Designing a minibinder against a cysteine-rich CPCC domain-containing protein

Target, cysteine-rich CPCC domain-containing protein: MREQRDGARATCPCCAYPTINGRAACEICALCGWEDDGQDDPEFAPGALRDPDAVAGGPNHDYSLTEARENYAAYTTMYRPTDRDFEHERAQSNVKRAIAAAYDRSVEGDATFAEADAEARALMDDLE

Starting binder: QLSDEHIFEQVVRIAKRSSHRERAVERAERFLKVNNVDDPDLKREAFELLEEAIKRVERKRARQ

In silico complex, binder last:
Amino acid sequence: MREQRDGARATCPCCAYPTINGRAACEICALCGWEDDGQDDPEFAPGALRDPDAVAGGPNHDYSLTEARENYAAYTTMYRPTDRDFEHERAQSNVKRAIAAAYDRSVEGDATFAEADAEARALMDDLE
Amino acid sequence: QLSDEHIFEQVVRIAKRSSHRERAVERAERFLKVNNVDDPDLKREAFELLEEAIKRVERKRARQ
Repeated sequence: MREQRDGARATCPCCAYPTINGRAACEICALCGWEDDGQDDPEFAPGALRDPDAVAGGPNHDYSLTEARENYAAYTTMYRPTDRDFEHERAQSNVKRAIAAAYDRSVEGDATFAEADAEARALMDDLE
Repeated sequence: QLSDEHIFEQVVRIAKRSSHRERAVERAERFLKVNNVDDPDLKREAFELLEEAIKRVERKRARQ
């Protein structure tokens, strides 16, 4: 679900957190690693309806959004265990959970979005 | 149109989130192209920042 901005954020289609600043700008989600080229959204990928099972061959190479979502749920990264990026991204899981928890507090009403986003962005600086 | 600050922030993030230099360069080139960053001075500054960030990341990883 698209997060309403309080600081011009958009929701990553893979992890569903407000980690990017706009859709289809090839920003890389700090949590899951998905590079948002808009491949999941007909508005941004004219000429065909795309489904989350499709593999578009763009910046996310041979990943579908469905597979990326499954990997994020299992490993806190969009990547397969066999991917060159997996171990590096997997090693960051504790920081990534803290980022997600910061945003979750806003959803739960325990913090404002501005407070959660500031905390999450500071934690993103700890990612390596 | 993206601000210079936003562009520089994203370029640093690309360096930090890429497992190797070639990946970081590819991602930065795509990011700048998709966002219509055409000013040659701004592009030069972005790539200088990218290189500086990549080197910093590489040094940090070499210590670990």

All structures and binding effects described here come from computation, not measurement.

1. In the starting binder, our first reference, Arg23 on helix 2 and Lys60 on helix 3 form salt bridges with target Asp85 and Glu128, respectively. Does R23D/K60L outperform this reference? No, predicted binding is on par, and neither mutation is kept. Binder Asp23 hydrogen-bonds to target His61, while Leu60 finds no steady partner. Elsewhere, contacts appear at target Cys26 and Ile28 and drop away at Arg84, Asp85 and Asp125, so gains and losses may cancel.

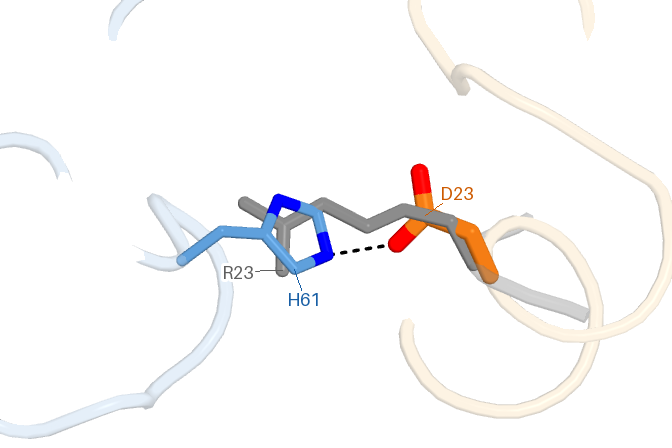
R23D beside target His61, with the old binder laid onto the new pose, the old side chain gray, the new one orange and the target residue blue. Only one of the repeated predictions is pictured each time, with dashes for its possible hydrogen bonds; only those that persist from model to model count as bonds in the text.

2. On binder helix 1, Gln10 rests against target Glu27, while Arg17 hydrogen-bonds to the target backbone at Cys29 and Ala30 and pairs with Glu89. If Q10R/R17H were the only difference from the reference, would binding remain the same? No, it is predicted to fall sharply. The variant cannot be placed reliably on the target. Histidine may be too short to replace arginine's bonds, but either mutation could be responsible.

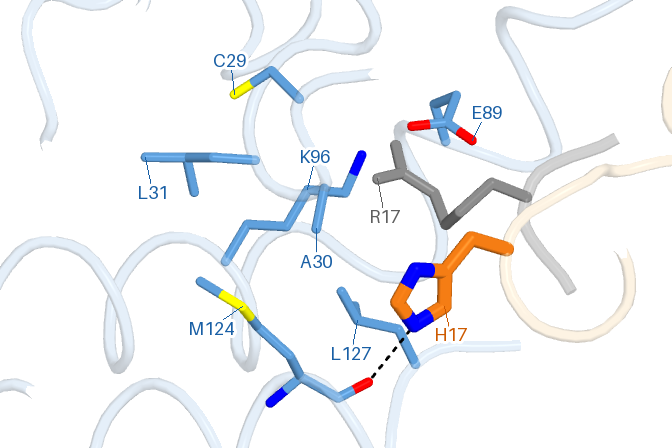
R17H, shown with target residues including Cys29, Ala30, Glu89 and Lys96.

3. Binder Arg17 bonds to target Cys29, Ala30 and Glu89, whereas binder Glu26 on helix 2 only grazes target His61. Does R17Q/E26L weaken or strengthen the binder's grip? It weakens the predicted grip, so the reference stands. No dependable binding arrangement emerges. Neutral glutamine cannot preserve the salt bridge, a possible cost that cannot be separated from the effect of E26L.

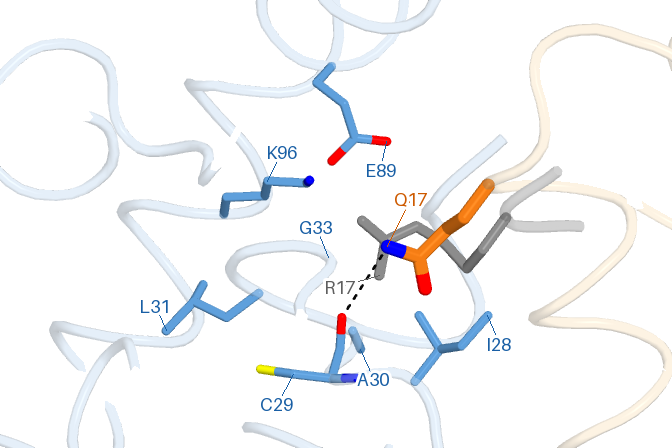
R17Q among target residues including Ile28, Cys29, Ala30 and Glu89.

4. Arg27 on binder helix 2 lies against target Ile28, forms a salt bridge with Glu35 and hydrogen-bonds to Tyr79. Would R27K bind less well than the reference? Yes, it is expected to bind less well, and its placement is uncertain. Since lysine retains the positive charge, the site probably favors arginine's longer reach and its flat end group, which can donate several hydrogen bonds.

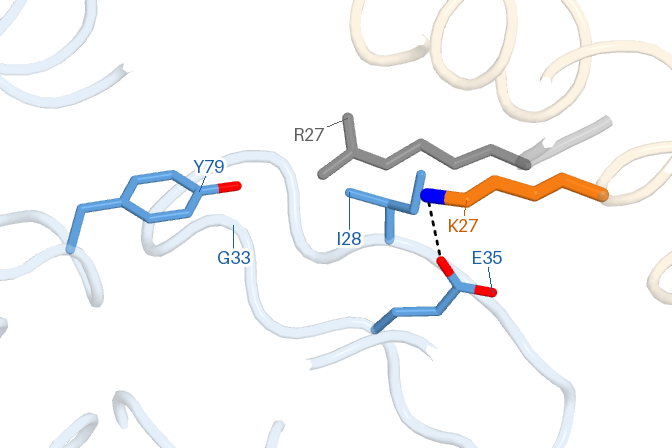
R27K with target Ile28, Gly33, Glu35 and Tyr79.

5. Binder Arg17 pairs with target Glu89 but sits near the target's positive Lys96, and binder Arg23 pairs with target Asp85. What consequence does R17F/R23E have for binding? Predicted binding becomes much stronger, and this variant becomes the reference. Binder Phe17 nestles against target Ile28, Gly33, Tyr79 and Glu89, and binder Glu23 hydrogen-bonds to target His61. The aromatic ring plausibly covers this patch while removing a repulsion. Variant 1 gained a His61 bond and the same surrounding changes without benefit, which points toward Phe17, although neither mutation is tested alone.

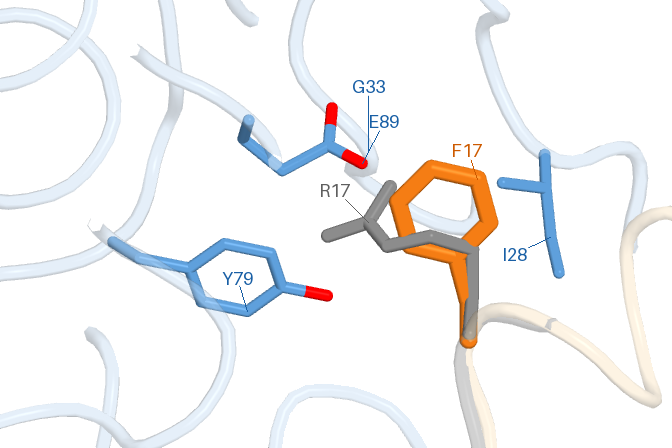
R17F with target Ile28, Gly33, Tyr79 and Glu89, the old binder laid onto the new pose.

6. Binder Gln10 now hydrogen-bonds to the backbone of target Ile28 as well as touching Glu27. Is it correct to say that Q10I outperforms the reference? No, it is predicted to underperform badly, and no reliable complex emerges. Isoleucine's side chain cannot form hydrogen bonds, so it probably leaves a backbone group on this target strand without a partner.

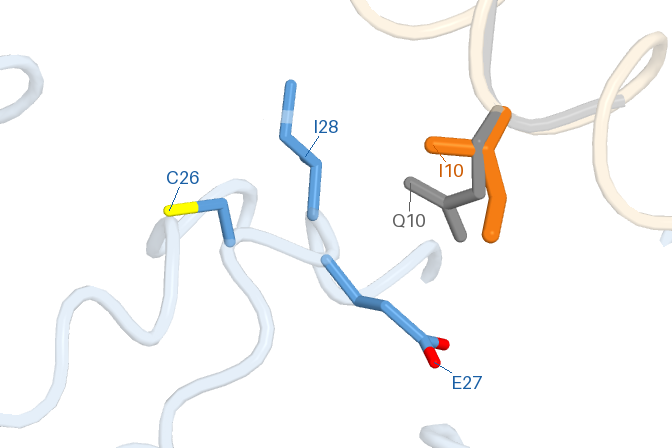
Q10I with target Cys26, Glu27 and Ile28, the variant laid onto the earlier design's pose.

7. Leu2, near the binder's N terminus, brushes target Glu27, and binder Arg27 keeps its salt bridge to target Glu35. With L2A/R27E as the only difference, would binding stay the same? No, computed binding decreases greatly. The bound arrangement is unresolved, but a negative charge facing target Glu35 would likely turn attraction into repulsion. This agrees with the sensitivity seen with R27K, though L2A may contribute.

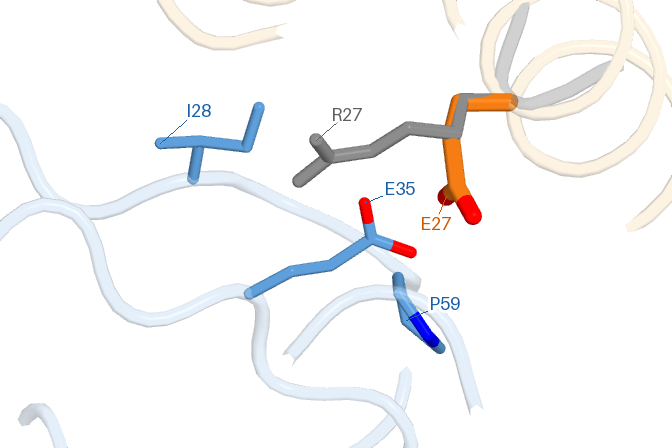
R27E with target Ile28, Glu35 and Pro59, overlaid on the earlier design's pose.

8. Lys16 on binder helix 1 leans on target Glu128, while Arg61 on binder helix 3 has no lasting target contact. Does K16M/R61D loosen or tighten the grip? It loosens the modelled grip considerably, leaving no trustworthy placement. Together the mutations remove two positive charges and add a negative one, which may be unfavorable near the target's acidic C terminus. Their separate effects are unknown.

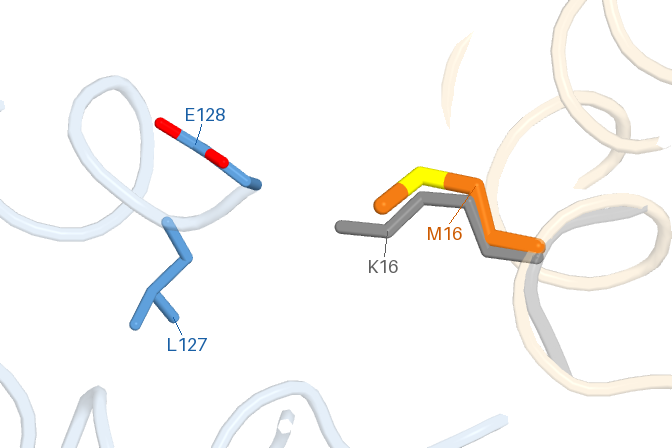
K16M with target Leu127 and Glu128, overlaid on the earlier design's pose.

9. Arg13 on binder helix 1 lies across target Ile28 and Ala30 and hydrogen-bonds to the Ile28 backbone. Would R13L bind less well than the reference? No, it is predicted to bind better, and it is carried forward. Binder Leu13 gives up the hydrogen bond but touches the same two residues. Both are nonpolar, so leucine probably covers them without the cost of drawing a charged group away from water.

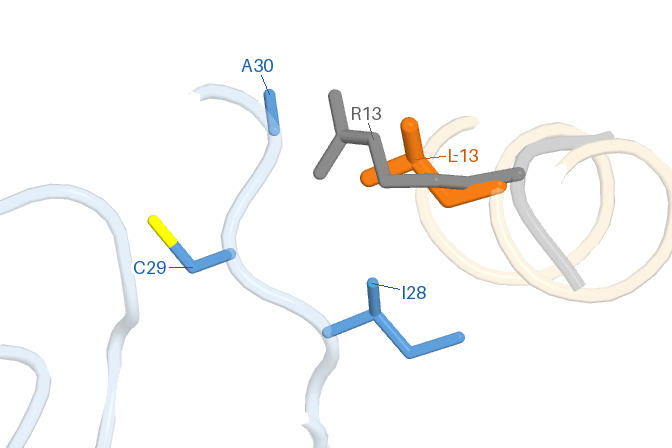
R13L beside target Ile28, Cys29 and Ala30.

10. The next binder residue, Ile14, also sits against target Ile28. What does I14Y do to binding? Binding becomes weaker in the prediction, so isoleucine stays. Binder Tyr14 still touches target Ile28 and adds a hydrogen bond to the Cys26 backbone. Binder Phe31 gains contact with target Glu27, but binder Lys16 loses a hydrogen bond to the backbone of target Glu128. The larger ring may shift the fit enough to outweigh its new bond.

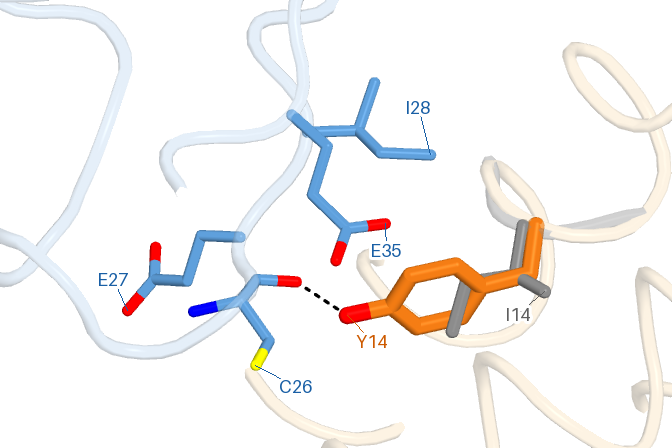
I14Y with target Cys26, Glu27, Ile28 and Glu35.

11. His6 on binder helix 1 touches target Asn21, and Ser19, in the binder loop after that helix, makes a backbone hydrogen bond with target Arg84. Is it correct that H6Q/S19D outperforms the reference? Correct, predicted binding improves, and both mutations join the reference. Binder Gln6 adds a hydrogen bond to target Asn21. Binder Asp19 keeps the backbone bond, forms a salt bridge with target Arg84 and touches His61, although the target's negative Asp85 is close. Either new polar pairing could explain the gain.

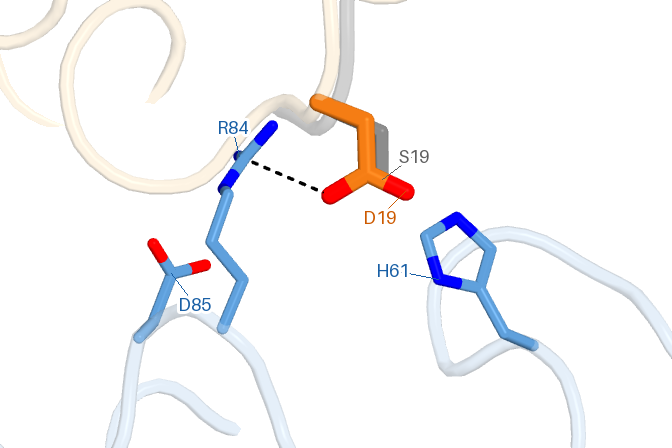
S19D with target His61, Arg84 and Asp85.

12. Asp4, early in binder helix 1, has no steady target partner, while binder Lys60 pairs with target Glu128. If D4P/K60R were the only change, would binding remain the same? Yes, it is expected to stay about the same, and the reference is retained. Binder Pro4 likewise makes no steady contact. Binder Arg60 forms a salt bridge with target Asp85 and touches and hydrogen-bonds to His88, apparently an even trade for the old pairing.

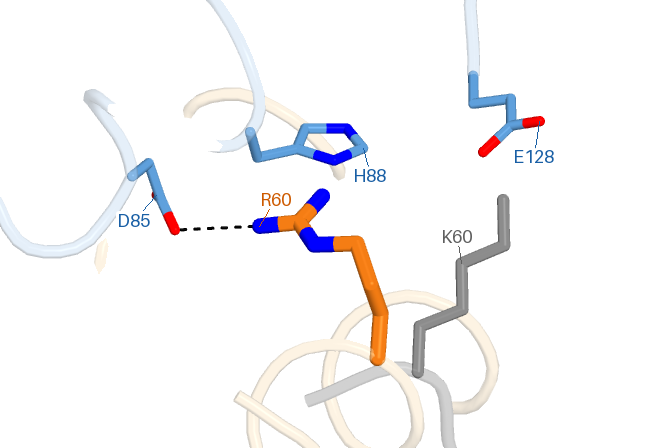
K60R with target Asp85, His88 and Glu128.

13. Binder Gln6 hydrogen-bonds to target Asn21, and Arg30 on binder helix 2 rests on target Cys26. Does Q6Y/R30Y weaken or strengthen the grip? It greatly weakens the predicted grip. Binder Tyr6 hydrogen-bonds to target Glu27 and the Asn21 backbone, and binder Tyr30 still meets target Cys26. However, binder Asp19 loses its backbone bond with target Arg84, and binder Glu9 approaches the like-charged target Asp125. The bulky rings may displace the binder, though the contacts do not fully explain so large a loss.

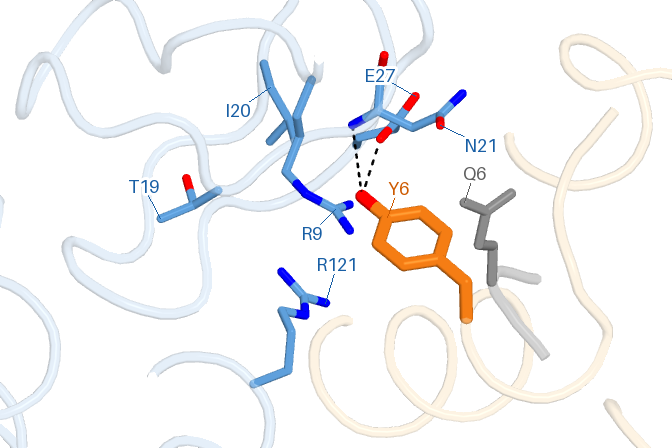
Q6Y among target residues including Arg9, Asn21, Glu27 and Arg121.

14. Glu22 on binder helix 2 makes no persistent target contact, and binder Lys60 has its salt bridge to target Glu128. Would E22A/K60R bind less well than the reference? No, it is computed to bind about as well, and it is not adopted. Binder Arg60 again turns to target Asp85 and His88. Binder Ala22 finds no partner, suggesting that this position matters little to the interface.

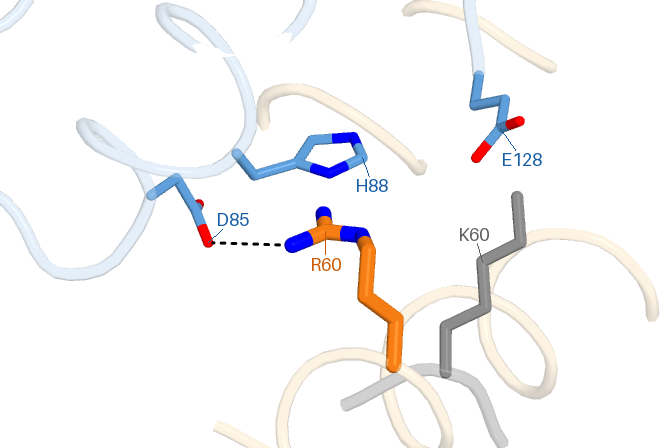
K60R in the E22A/K60R variant, beside target Asp85, His88 and Glu128.

15. Binder Leu13 covers target Ile28 and Ala30, and binder Arg30 lies along target Cys26. How does L13Q/R30N affect binding? Modelled binding becomes much weaker. Binder Gln13 and Asn30 only skim those sites, and binder Arg61 loses contact with target Arg84. A polar replacement for leucine and a shorter one for arginine probably leave the target strand poorly covered, but the loss cannot be assigned to either alone.

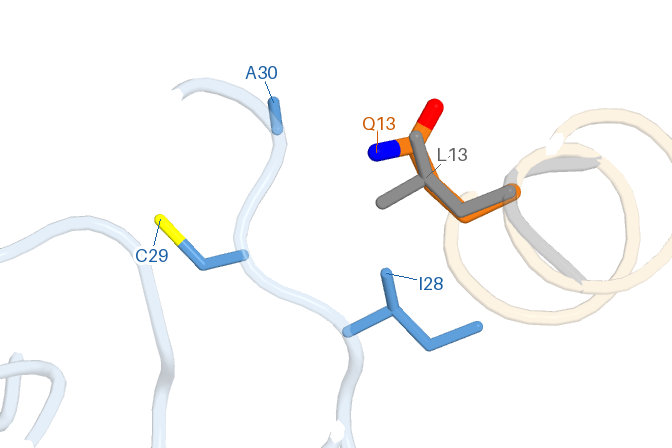
L13Q beside target Ile28, Cys29 and Ala30.

16. Binder Arg27 and Arg30, a helical turn apart, engage target Glu35 and Cys26, respectively. Is it fair to say that R27Q/R30K outperforms the reference? No, its predicted binding is far poorer, and its position on the target is uncertain. Glutamine cannot maintain the salt bridge to target Glu35. That fits the earlier signs that binder position 27 favors arginine, although R30K may add to the loss.

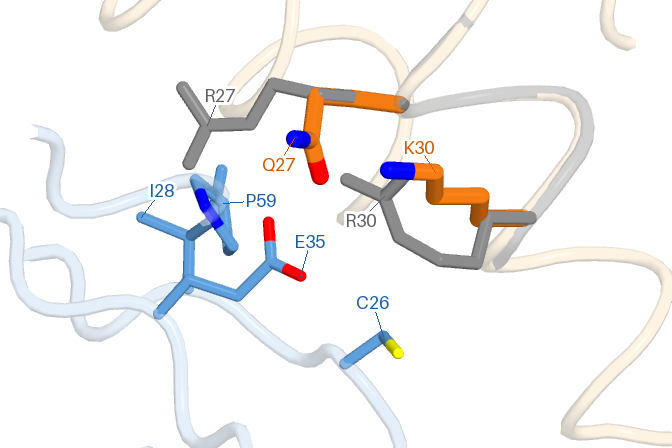
R27Q/R30K with target Cys26, Ile28, Glu35 and Pro59, overlaid on the earlier design's pose.

17. Binder Lys60 still pairs with target Glu128. If K60R alone distinguished the variant from the reference, would binding remain the same? Yes, predicted binding is essentially the same, so lysine stays. Binder Arg60 pairs with target Asp85 and rests against His88, and binder Asp19 no longer sits close to target Asp85. With the mutation isolated, the two salt bridge arrangements appear roughly interchangeable.

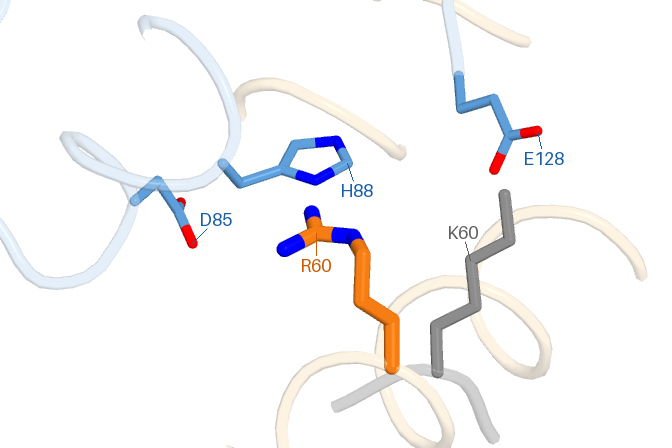
K60R alone, with target Asp85, His88 and Glu128.

18. Binder Gln1 and Val37 lie outside the helices, and neither touches the target consistently. Does Q1S/V37I weaken or strengthen the grip? Neither, the predicted grip is essentially unchanged, and the reference stands. Binder Ser1 and Ile37 also lack steady target contacts, which probably explains why these mild changes matter so little.

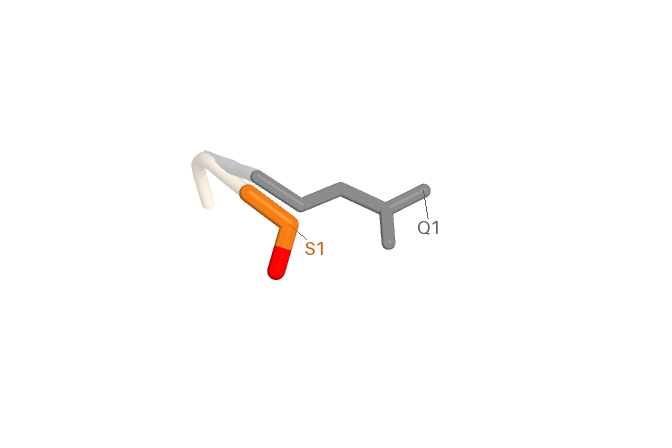
Q1S, with no target residue near enough to be drawn.

The best design overall is variant 11, which carries H6Q/R13L/R17F/S19D/R23E and is predicted to bind far better than the starting binder, with a confidently modelled interface.

Final binder: QLSDEQIFEQVVLIAKFSDHREEAVERAERFLKVNNVDDPDLKREAFELLEEAIKRVERKRARQ

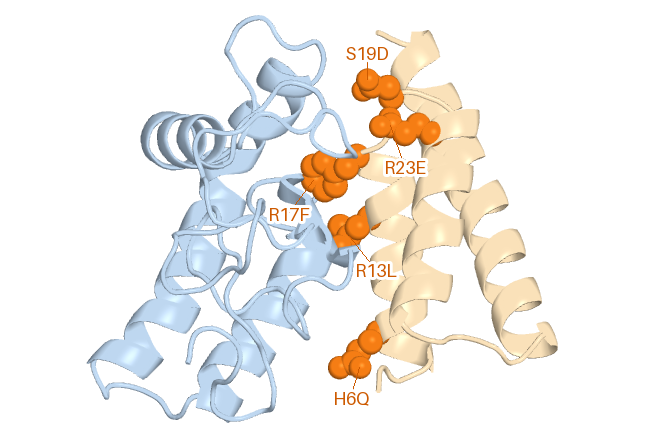
The whole final complex, with the target pale blue, the binder pale orange and side chains that differ from the start as orange spheres.

What does this target want from a binder? The predictions favor nonpolar coverage of the target from Ala25 to Ala30. Binder Leu13, Ile14 and Phe17 gather around target Ile28, with the aromatic ring also reaching Gly33 and Tyr79, while binder Arg30, Phe31 and Val34 cover target Cys26.

Around that patch, they favor specific polar partners. Single mutations support glutamine at binder position 10, for the backbone of target Ile28, and arginine at position 27, for target Glu35. Paired mutations give less direct support to glutamine at binder position 6 for target Asn21, aspartate at 19 for target Arg84 and glutamate at 23 for target His61.

The predictions argue against replacing binder Arg27, even with lysine, and against isoleucine at position 10 or tyrosine at 14. They also disfavor K16M/R61D and every tested pair that replaces binder Arg30. The changes tried at binder positions 1, 4, 22, 37 and 60 leave predicted binding about where it was.